# Reading a minibinder's interface through its mutations

The target is a periplasmic heavy metal sensor from Verrucomicrobiota: MKKSLLFALALGAALACSPSTQAQEKKEGRGRQTVEERMKQLSEALKLTDEQKAKLEPILKEEGEKLRAIFGDANASREEKGKKMQEARKDIAAKVKAVLTPEQAEKYEKLQAEIAAKRKKQ

The starting design is a 69-residue minibinder: SAVMRALRDIVRDFMDLARDMDPFQAALLREIAREEMEEVVRENGADSPEIRRYLQEMIQRMEQFVANN

Computed backbone of the complex, before any changes:
Amino acid sequence: MKKSLLFALALGAALACSPSTQAQEKKEGRGRQTVEERMKQLSEALKLTDEQKAKLEPILKEEGEKLRAIFGDANASREEKGKKMQEARKDIAAKVKAVLTPEQAEKYEKLQAEIAAKRKKQ
Amino acid sequence: SAVMRALRDIVRDFMDLARDMDPFQAALLREIAREEMEEVVRENGADSPEIRRYLQEMIQRMEQFVANN
């Protein structure tokens, strides 16, 4: 019975995974930081409850995933990407507003309009 | 080079698409575009000082775009 020789090989495989895990965490960390920044902005502007933040977190992650899928589509033209992104923005906005009270939803739309107006002055 | 053209195309697509986004959505798209550019360089084995310098220039263009809009 030669059981002990087989267990030694398993340790080598475990050590090889550590550097790849760190690289993946760096990439995901930047994306997560952007989602966290957007959540902080919304929470401060709309005075979100913890329950609302928990419901919004997957929606904001979905936004990032949709944008990534659309932007990275090698088969779509820039015009097609633009239309898909506009549709995705509308879909995400509807999901966000569904989590908000009517009063918060009004503030959300007003905030978005004010940001857009500031960009056009530049 | 083909890699440089691909990077330039990614930045052009980013700027056209981010123009009507709020600053936080534009920053999210900027990071997506950065990741795509880095993948293009890595997958094409184009890790040269010239390509890395060009990549940094393209990233700085996107950062400036978000800051100005």
């Amino acid at each position: 019975m030669k059981k002990s020789l087989l267990f030694a090989l398993a340790l080598g495989a475990a050590l090889a995974c550590s550097p790849s895990t760190q690289a993946q965490e760096k990439k995901e960390g930047r994306g997560r930081q952007t989602v966290e920044e957007r959540m902080k902005q919304l929470s401060e502007a709309l005075k979100l409850t913890d329950e609302q933040k928990a419901k919004l977190e997957p929606i904001l992650k979905e936004e990032g995933e949709k944008l990534r899928a659309i932007f990275g589509d090698a088969n779509a033209s820039r015009e097609e990407k633009g239309k898909k992104m506009q549709e995705a923005r509308k879909d995400i906005a509807a999901k966000v507003k569904a989590v908000l009270t009517p009063e918060q939803a009004e503030k959300y739309e007003k905030l978005q309009a004010e940001i857009a107006a500031k960009r056009k002055k530049q | 080079s083909a890699v440089m053209r691909a990077l330039r195309d990614i930045v052009r697509d980013f700027m056209d698409l981010a123009r009507d986004m709020d600053p936080f959505q534009a920053a999210l798209l900027r990071e997506i575009a950065r990741e795509e550019m880095e993948e293009v360089v890595r997958e094409n084995g184009a890790d040269s000082p010239e390509i890395r310098r060009y990549l940094q220039e393209m990233i700085q263009r996107m950062e400036q775009f978000v800051a100005n809009n």

The binder's first two helices meet a hydrophobic patch formed by the target's Leu67, Phe71 and Met85. Around it lie the target's positively charged Arg30, Arg38, Arg68, Arg78, Arg89 and Arg119.

Every structure here, and every gain, loss or tie, is computed rather than measured. Each variant is compared with the template, the best design so far. Mutated residues are the binder's, and their contact partners are the target's.

## p.Asp16His + p.Phe24Tyr + p.Glu35Asp

Asp16 forms a salt bridge with target Arg78, Phe24 rests on Arg38 and Gln41, and Glu35 pairs with Arg68. Do these mutations make the binder stick better?

Yes, predicted binding improves, and this variant becomes the template. His16 touches Arg78 without the salt bridge, Tyr24 stays on Arg38, and Asp35 pairs with both Arg30 and Arg68. That double pairing may help, though the mutations are not tested separately.

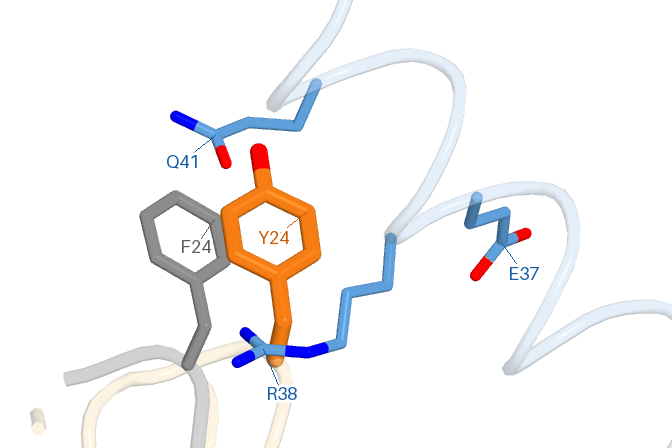
The p.Phe24Tyr mutation beside target Glu37, Arg38 and Gln41, with the old side chain gray, the new one orange and target residues blue. Each close-up shows one of several predicted models, with close polar atoms joined by dashes; the text follows the consensus of the predictions, so the two can differ.

## p.Leu17Tyr + p.Gln25Asp + p.Ala27Lys + p.Arg34Gln

Leu17 contacts target Phe71, Lys81 and Met85, while Gln25 hydrogen-bonds to Glu63 and Arg89. Ala27 grazes Thr34, and Arg34 sits near the like-charged Arg30. With these mutations, would the binder be poorer?

No, it is predicted to be better, and becomes the template. Tyr17 adds contacts with Gly82 and Arg78, hydrogen-bonding to the latter's backbone. Asp25 bridges Arg38 and Arg89, despite nearby Glu63. Lys27 pairs with Glu37, and neutral Gln34 lies against Arg30. Fuller packing and better-matched charges plausibly share the credit.

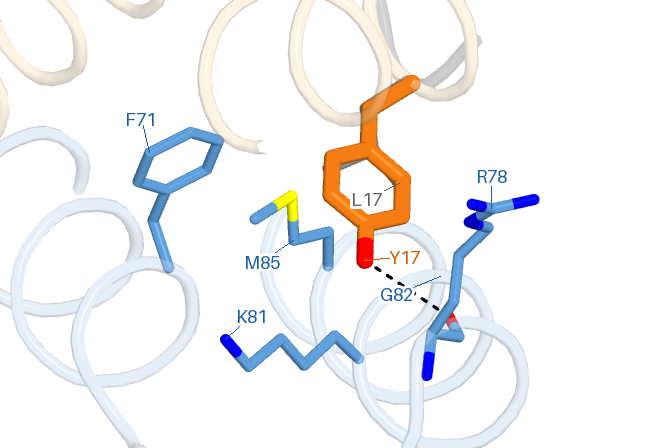
The p.Leu17Tyr mutation among target Phe71, Arg78, Lys81, Gly82 and Met85.

## p.Phe14Arg + p.Tyr17Val + p.Pro23Ala + p.Leu28Lys

Phe14 and Tyr17 both touch target Phe71, Pro23 brushes Ile115, and Leu28 meets Thr34. Is this variant predicted to bind more strongly?

No, far more weakly, with no reliable binding arrangement. Losing two aromatic rings beside Phe71 could be responsible.

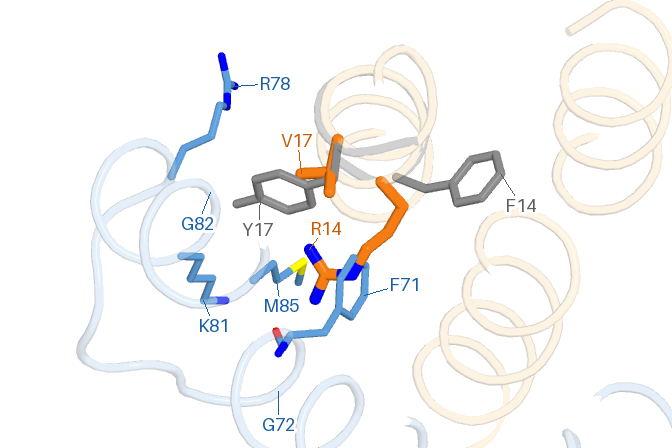
The p.Tyr17Val and p.Phe14Arg mutations, overlaid on the template's pose near target Phe71, Arg78 and Met85.

## p.Leu29Gly + p.Ile32Ala + p.Gln34Glu

Leu29 covers target Phe71 and Met85, Ile32 meets Leu67, Arg68 and Phe71, and Gln34 touches Arg30. Does this combination tighten binding?

No, predicted binding falls sharply, and the binder's placement is uncertain. The smaller side chains probably leave the hydrophobic patch uncovered, and glycine may destabilize the helix.

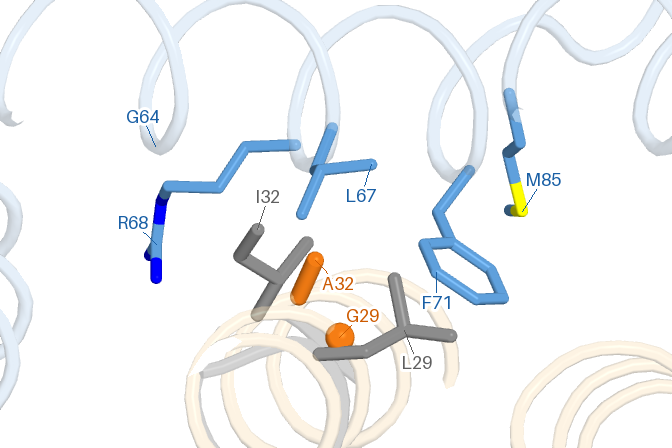
The p.Ile32Ala and p.Leu29Gly mutations facing target Leu67, Arg68, Phe71 and Met85.

## p.Arg19Glu + p.Lys27Leu + p.Leu28Ala

Arg19's backbone hydrogen-bonds to target Arg119, Lys27 pairs with Glu37, and Leu28 rests on Thr34. Suppose all three change: would binding suffer?

Yes, badly, the prediction says. Glu19 keeps the backbone bond, Leu27 touches Glu37 but cannot form a salt bridge, and Ala28 contacts Arg38. The lost charge pair and reduced bulk may both matter.

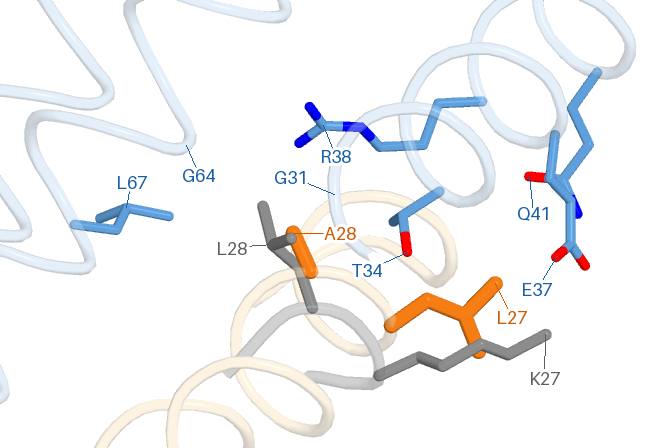
The p.Leu28Ala and p.Lys27Leu mutations near target Thr34, Glu37 and Arg38.

## p.Arg12Asn + p.Asp25Tyr + p.Leu29Phe + p.Ile32Ala

Arg12 lies near target Arg78, Asp25 bridges Arg38 and Arg89, and Leu29 and Ile32 flank Phe71. Is stronger binding predicted here?

No, much weaker binding. Asn12 only skims Arg78, and Tyr25 hydrogen-bonds to Glu63 but forfeits both salt bridges. Phe29 reaches Leu67 as Ala32 loses it. The new aromatic contacts apparently cannot make up the losses.

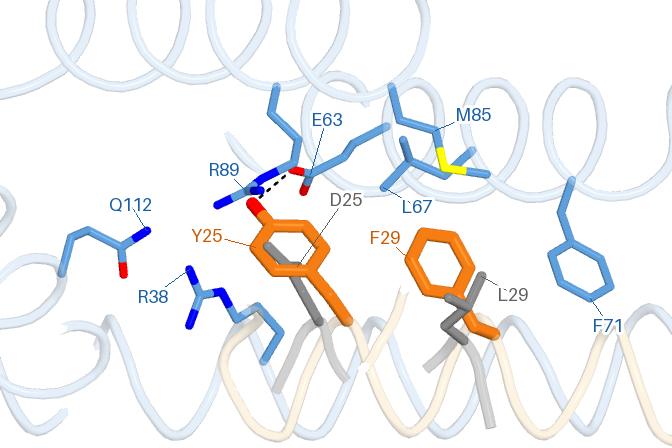
The p.Asp25Tyr and p.Leu29Phe mutations near target Arg38, Glu63, Leu67, Phe71 and Arg89.

## p.Asp13Trp + p.Asp20Leu + p.Asn68Leu

Asp13 touches target Phe71 and pairs with Arg78. Asp20 grazes Arg89 and Arg119, while Asn68 has no consistent partner. Do these mutations improve the grip?

No, the modelled grip is far weaker, with no dependable pose. Removing two acids from opposite a basic surface is one likely cause.

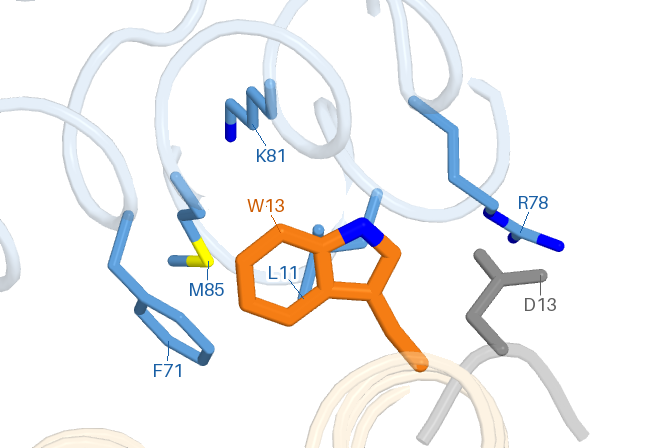
The p.Asp13Trp mutation near target Phe71, Arg78 and Lys81.

## p.Pro23Met + p.Ala33His + p.Gln34Glu

Pro23 lightly touches target Ile115, Ala33 sits against Phe71, and Gln34 against Arg30. Would these mutations make a poorer binder?

Yes, a much poorer one by prediction. Glu34 gains a salt bridge to Arg30, while Met23 finds no stable partner. His33 still touches Phe71, but the binder shifts, and Ile10 and Asp13 leave that ring. Histidine may be too large here.

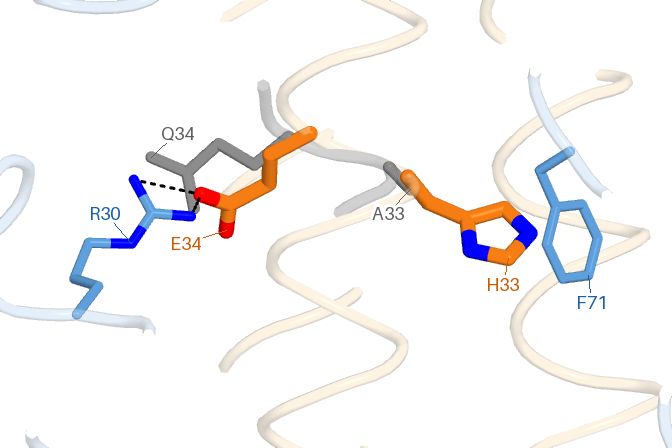
The p.Ala33His and p.Gln34Glu mutations beside target Phe71 and Arg30.

## p.Pro23Thr + p.Leu29Phe + p.Glu31Arg

Pro23 skims target Ile115, and Leu29 contacts Phe71 and Met85. Glu31 lies against Arg30 and hydrogen-bonds to Thr34 and the Gly31 backbone. Is this variant expected to bind more strongly?

No, far more weakly, and its position is unresolved. Arg31 may repel target Arg30, and Phe29 may fit poorly.

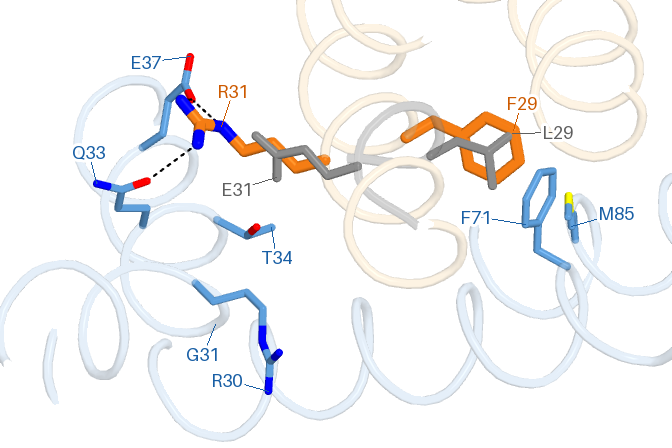
The p.Glu31Arg and p.Leu29Phe mutations near target Arg30, Thr34, Phe71 and Met85.

## p.Ile10Asp + p.Phe14Val + p.Asp25Pro

Ile10 and Phe14 lean on target Phe71, while Asp25 holds Arg38 and Arg89. Does this set help the binder stick?

No, computed binding drops steeply. Asp10 and Val14 still reach Phe71 but offer less hydrophobic surface. Pro25 touches Arg89 without either salt bridge, and Tyr17 loses its hydrogen bond. Packing and charge pairing probably both suffer.

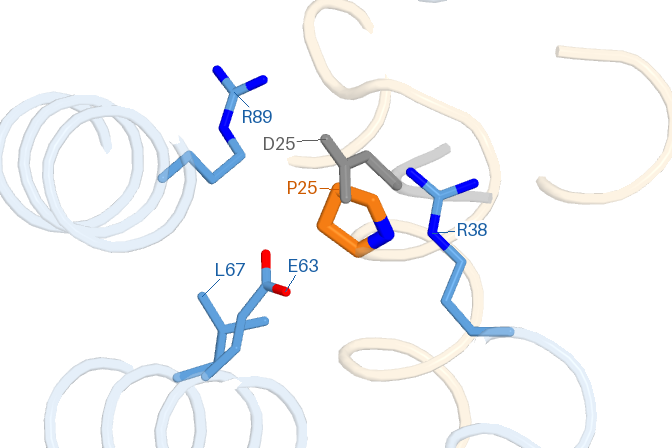
The p.Asp25Pro mutation among target Arg38, Glu63, Leu67 and Arg89.

## p.Phe14Tyr + p.Ala18Trp + p.Met21Trp + p.Leu28His

Phe14 contacts target Phe71, Ala18 brushes Arg119, loop residue Met21 lies on Met85 and Arg89, and Leu28 meets Thr34. With these replacements, would binding weaken?

Yes, predicted binding weakens greatly. Tyr14 stays on Phe71, Trp18 lies against Arg119, Trp21 spreads to Glu63, Leu67 and Ala88, and His28 hydrogen-bonds to Glu63. However, the binder moves, separating Tyr17 from Phe71 and breaking Asp13's bridge to Arg78. The added bulk seems to displace existing contacts.

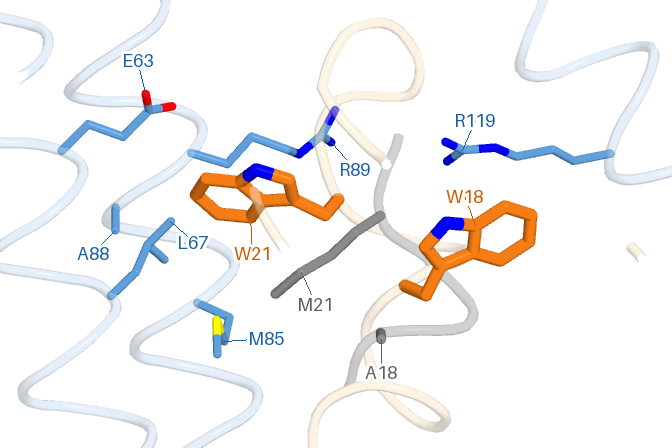
The p.Met21Trp and p.Ala18Trp mutations near target Leu67, Met85, Arg89 and Arg119.

## p.Tyr17Leu + p.Met21Leu + p.Gln34Arg + p.Asp35Glu

Tyr17 spans target Phe71, Arg78 and Met85, Met21 also touches Met85, Gln34 meets Arg30, and Asp35 bridges Arg30 and Arg68. Is tighter binding predicted?

No, it appears weaker. Leu17 lacks tyrosine's hydrogen bond, Leu21 loses Met85, Arg34 faces the like-charged Arg30, and Glu35 pairs only with Arg68. Three mutations restore starting residues, which suggests that at least one of those earlier changes is useful.

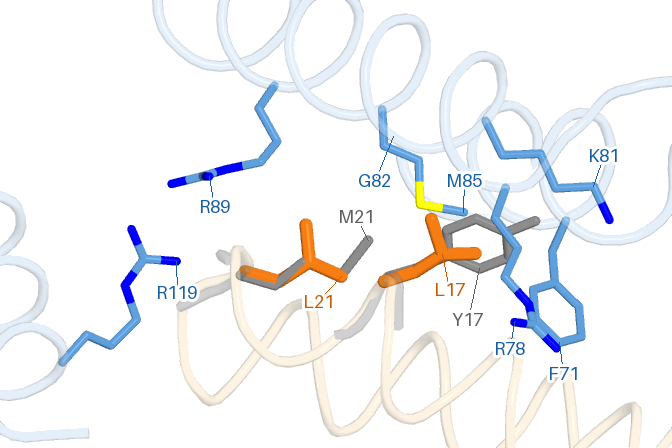
The p.Tyr17Leu and p.Met21Leu mutations near target Phe71, Arg78, Met85 and Arg89, with the template overlaid on the variant's pose.

## p.Leu28Pro + p.Leu29Phe + p.Glu31Met

Leu28 touches target Thr34, Leu29 covers Phe71 and Met85, and Glu31 hydrogen-bonds to Gly31 and Thr34. Do these mutations strengthen binding?

No, predicted binding is far worse, with no trustworthy pose. Proline probably distorts the second helix, and methionine cannot match glutamate's hydrogen bonding.

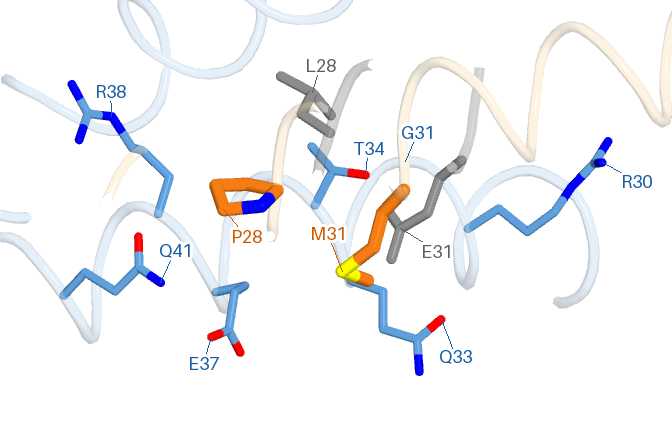
The p.Glu31Met and p.Leu28Pro mutations near target Arg30, Gly31, Thr34 and Arg38.

## p.Arg12Glu + p.Arg19Gln + p.Glu39Asp

Arg12 neighbors target Arg78, Arg19's backbone bonds to Arg119, and Glu39 makes no lasting contact. Suppose these change: would the binder be poorer?

No, it is predicted to be about as good, and the template stays. Glu12 hardly reaches Arg78, Gln19 keeps the backbone bond, and Asp39 pairs with target Lys27. These side chains seem peripheral, so even a new salt bridge brings no clear gain.

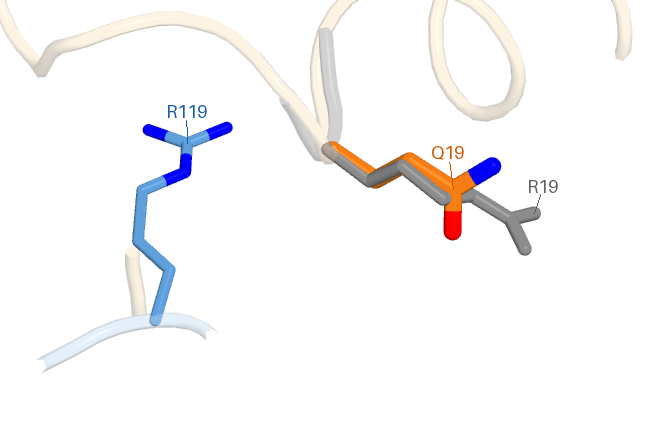
The p.Arg19Gln mutation beside target Arg119, with the template overlaid on the variant's pose.

## p.Asp25Phe + p.Lys27Glu + p.Glu39Asp

Asp25 pairs with target Arg38 and Arg89, binder Lys27 pairs with Glu37, and Glu39 has no regular partner. Is this variant predicted to bind more strongly?

No, more weakly. Phe25 settles against Glu63, Leu67 and Arg89, Glu27 only grazes Thr34, and Asp39 makes no consistent contact. The salt bridges lost at positions 25 and 27 likely explain the decline.

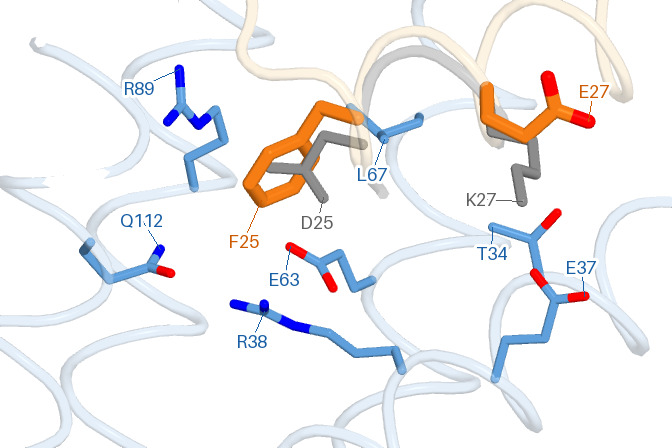
The p.Asp25Phe and p.Lys27Glu mutations near target Glu37, Arg38, Glu63 and Arg89.

## p.Asp13Pro + p.Leu28Tyr + p.Asp35Tyr + p.Glu38Arg

Asp13 pairs with target Arg78, Leu28 rests on Thr34, and Asp35 and Glu38 both pair with Arg30. Does this combination stick better?

No, it is predicted to bind far worse, and cannot be placed reliably. Three salt-bridging acids disappear, and proline may also disrupt the first helix.

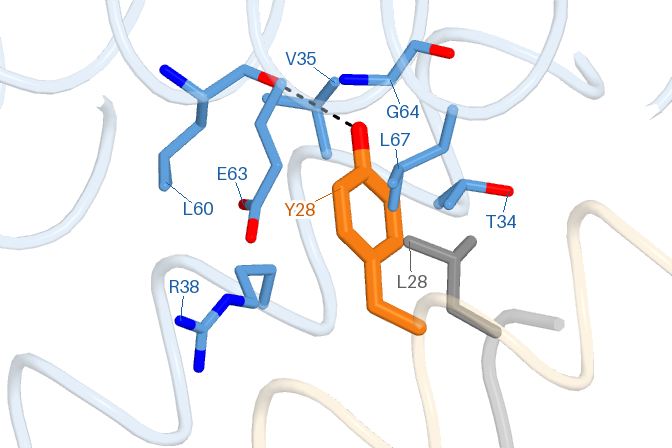
The p.Leu28Tyr mutation among target Thr34, Arg38, Glu63 and Leu67.

## p.Phe14His + p.Tyr17Gly + p.Arg19Val + p.Asp35Glu

Phe14 and Tyr17 contact target Phe71, Arg19's backbone bonds to Arg119, and Asp35 bridges Arg30 and Arg68. Would these mutations weaken binding?

Yes, severely in the prediction, which yields no convincing arrangement. Glycine removes all of Tyr17's side-chain packing, a plausible contributor.

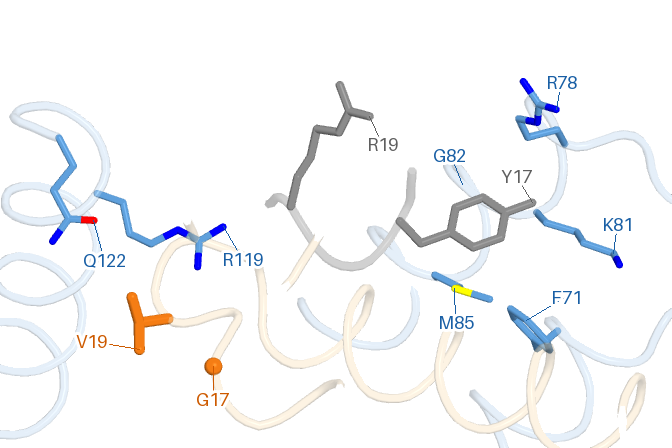
The p.Tyr17Gly and p.Arg19Val mutations, overlaid on the template's pose near target Phe71, Arg78, Met85 and Arg119.

## What this target wants

The best design is the second variant, carrying p.Asp16His + p.Leu17Tyr + p.Phe24Tyr + p.Gln25Asp + p.Ala27Lys + p.Arg34Gln + p.Glu35Asp. It is predicted to bind far better than the starting design, with a confidently modelled interface.

Its sequence is: SAVMRALRDIVRDFMHYARDMDPYDAKLLREIAQDEMEEVVRENGADSPEIRRYLQEMIQRMEQFVANN

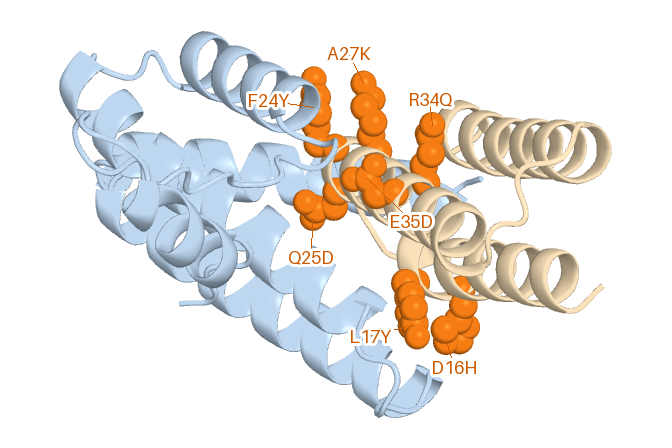
The final complex, with the target pale blue, the binder pale orange and side chains that differ from the start as orange spheres.

Because the mutations come in groups, preferences at single positions are inferences. The predictions favor a snug hydrophobic cover for target Phe71 and Met85, made from binder Ile10, Phe14, Tyr17, Met21, Leu29, Ile32 and a small Ala33. Tyrosine at 17 also supplies a hydrogen bond to the target's backbone.

Around that core, they favor binder acids facing target arginines: Asp13 for Arg78, Asp25 for Arg38 and Arg89, Asp35 for Arg30 and Arg68, and Glu38 for Arg30. Near Arg30, they also favor a hydrogen-bonding Glu31 and a neutral Gln34, while binder Lys27 complements target Glu37. Binder positions 12, 19 and 39 look more tolerant.

The predictions argue against shrinking the core residues, crowding them with larger rings, removing paired charges, or putting proline or glycine within the contacting helices. Binder Leu28 also looks worth keeping: every variant that replaces it fares far worse, although its modest contact with target Thr34 does not explain why.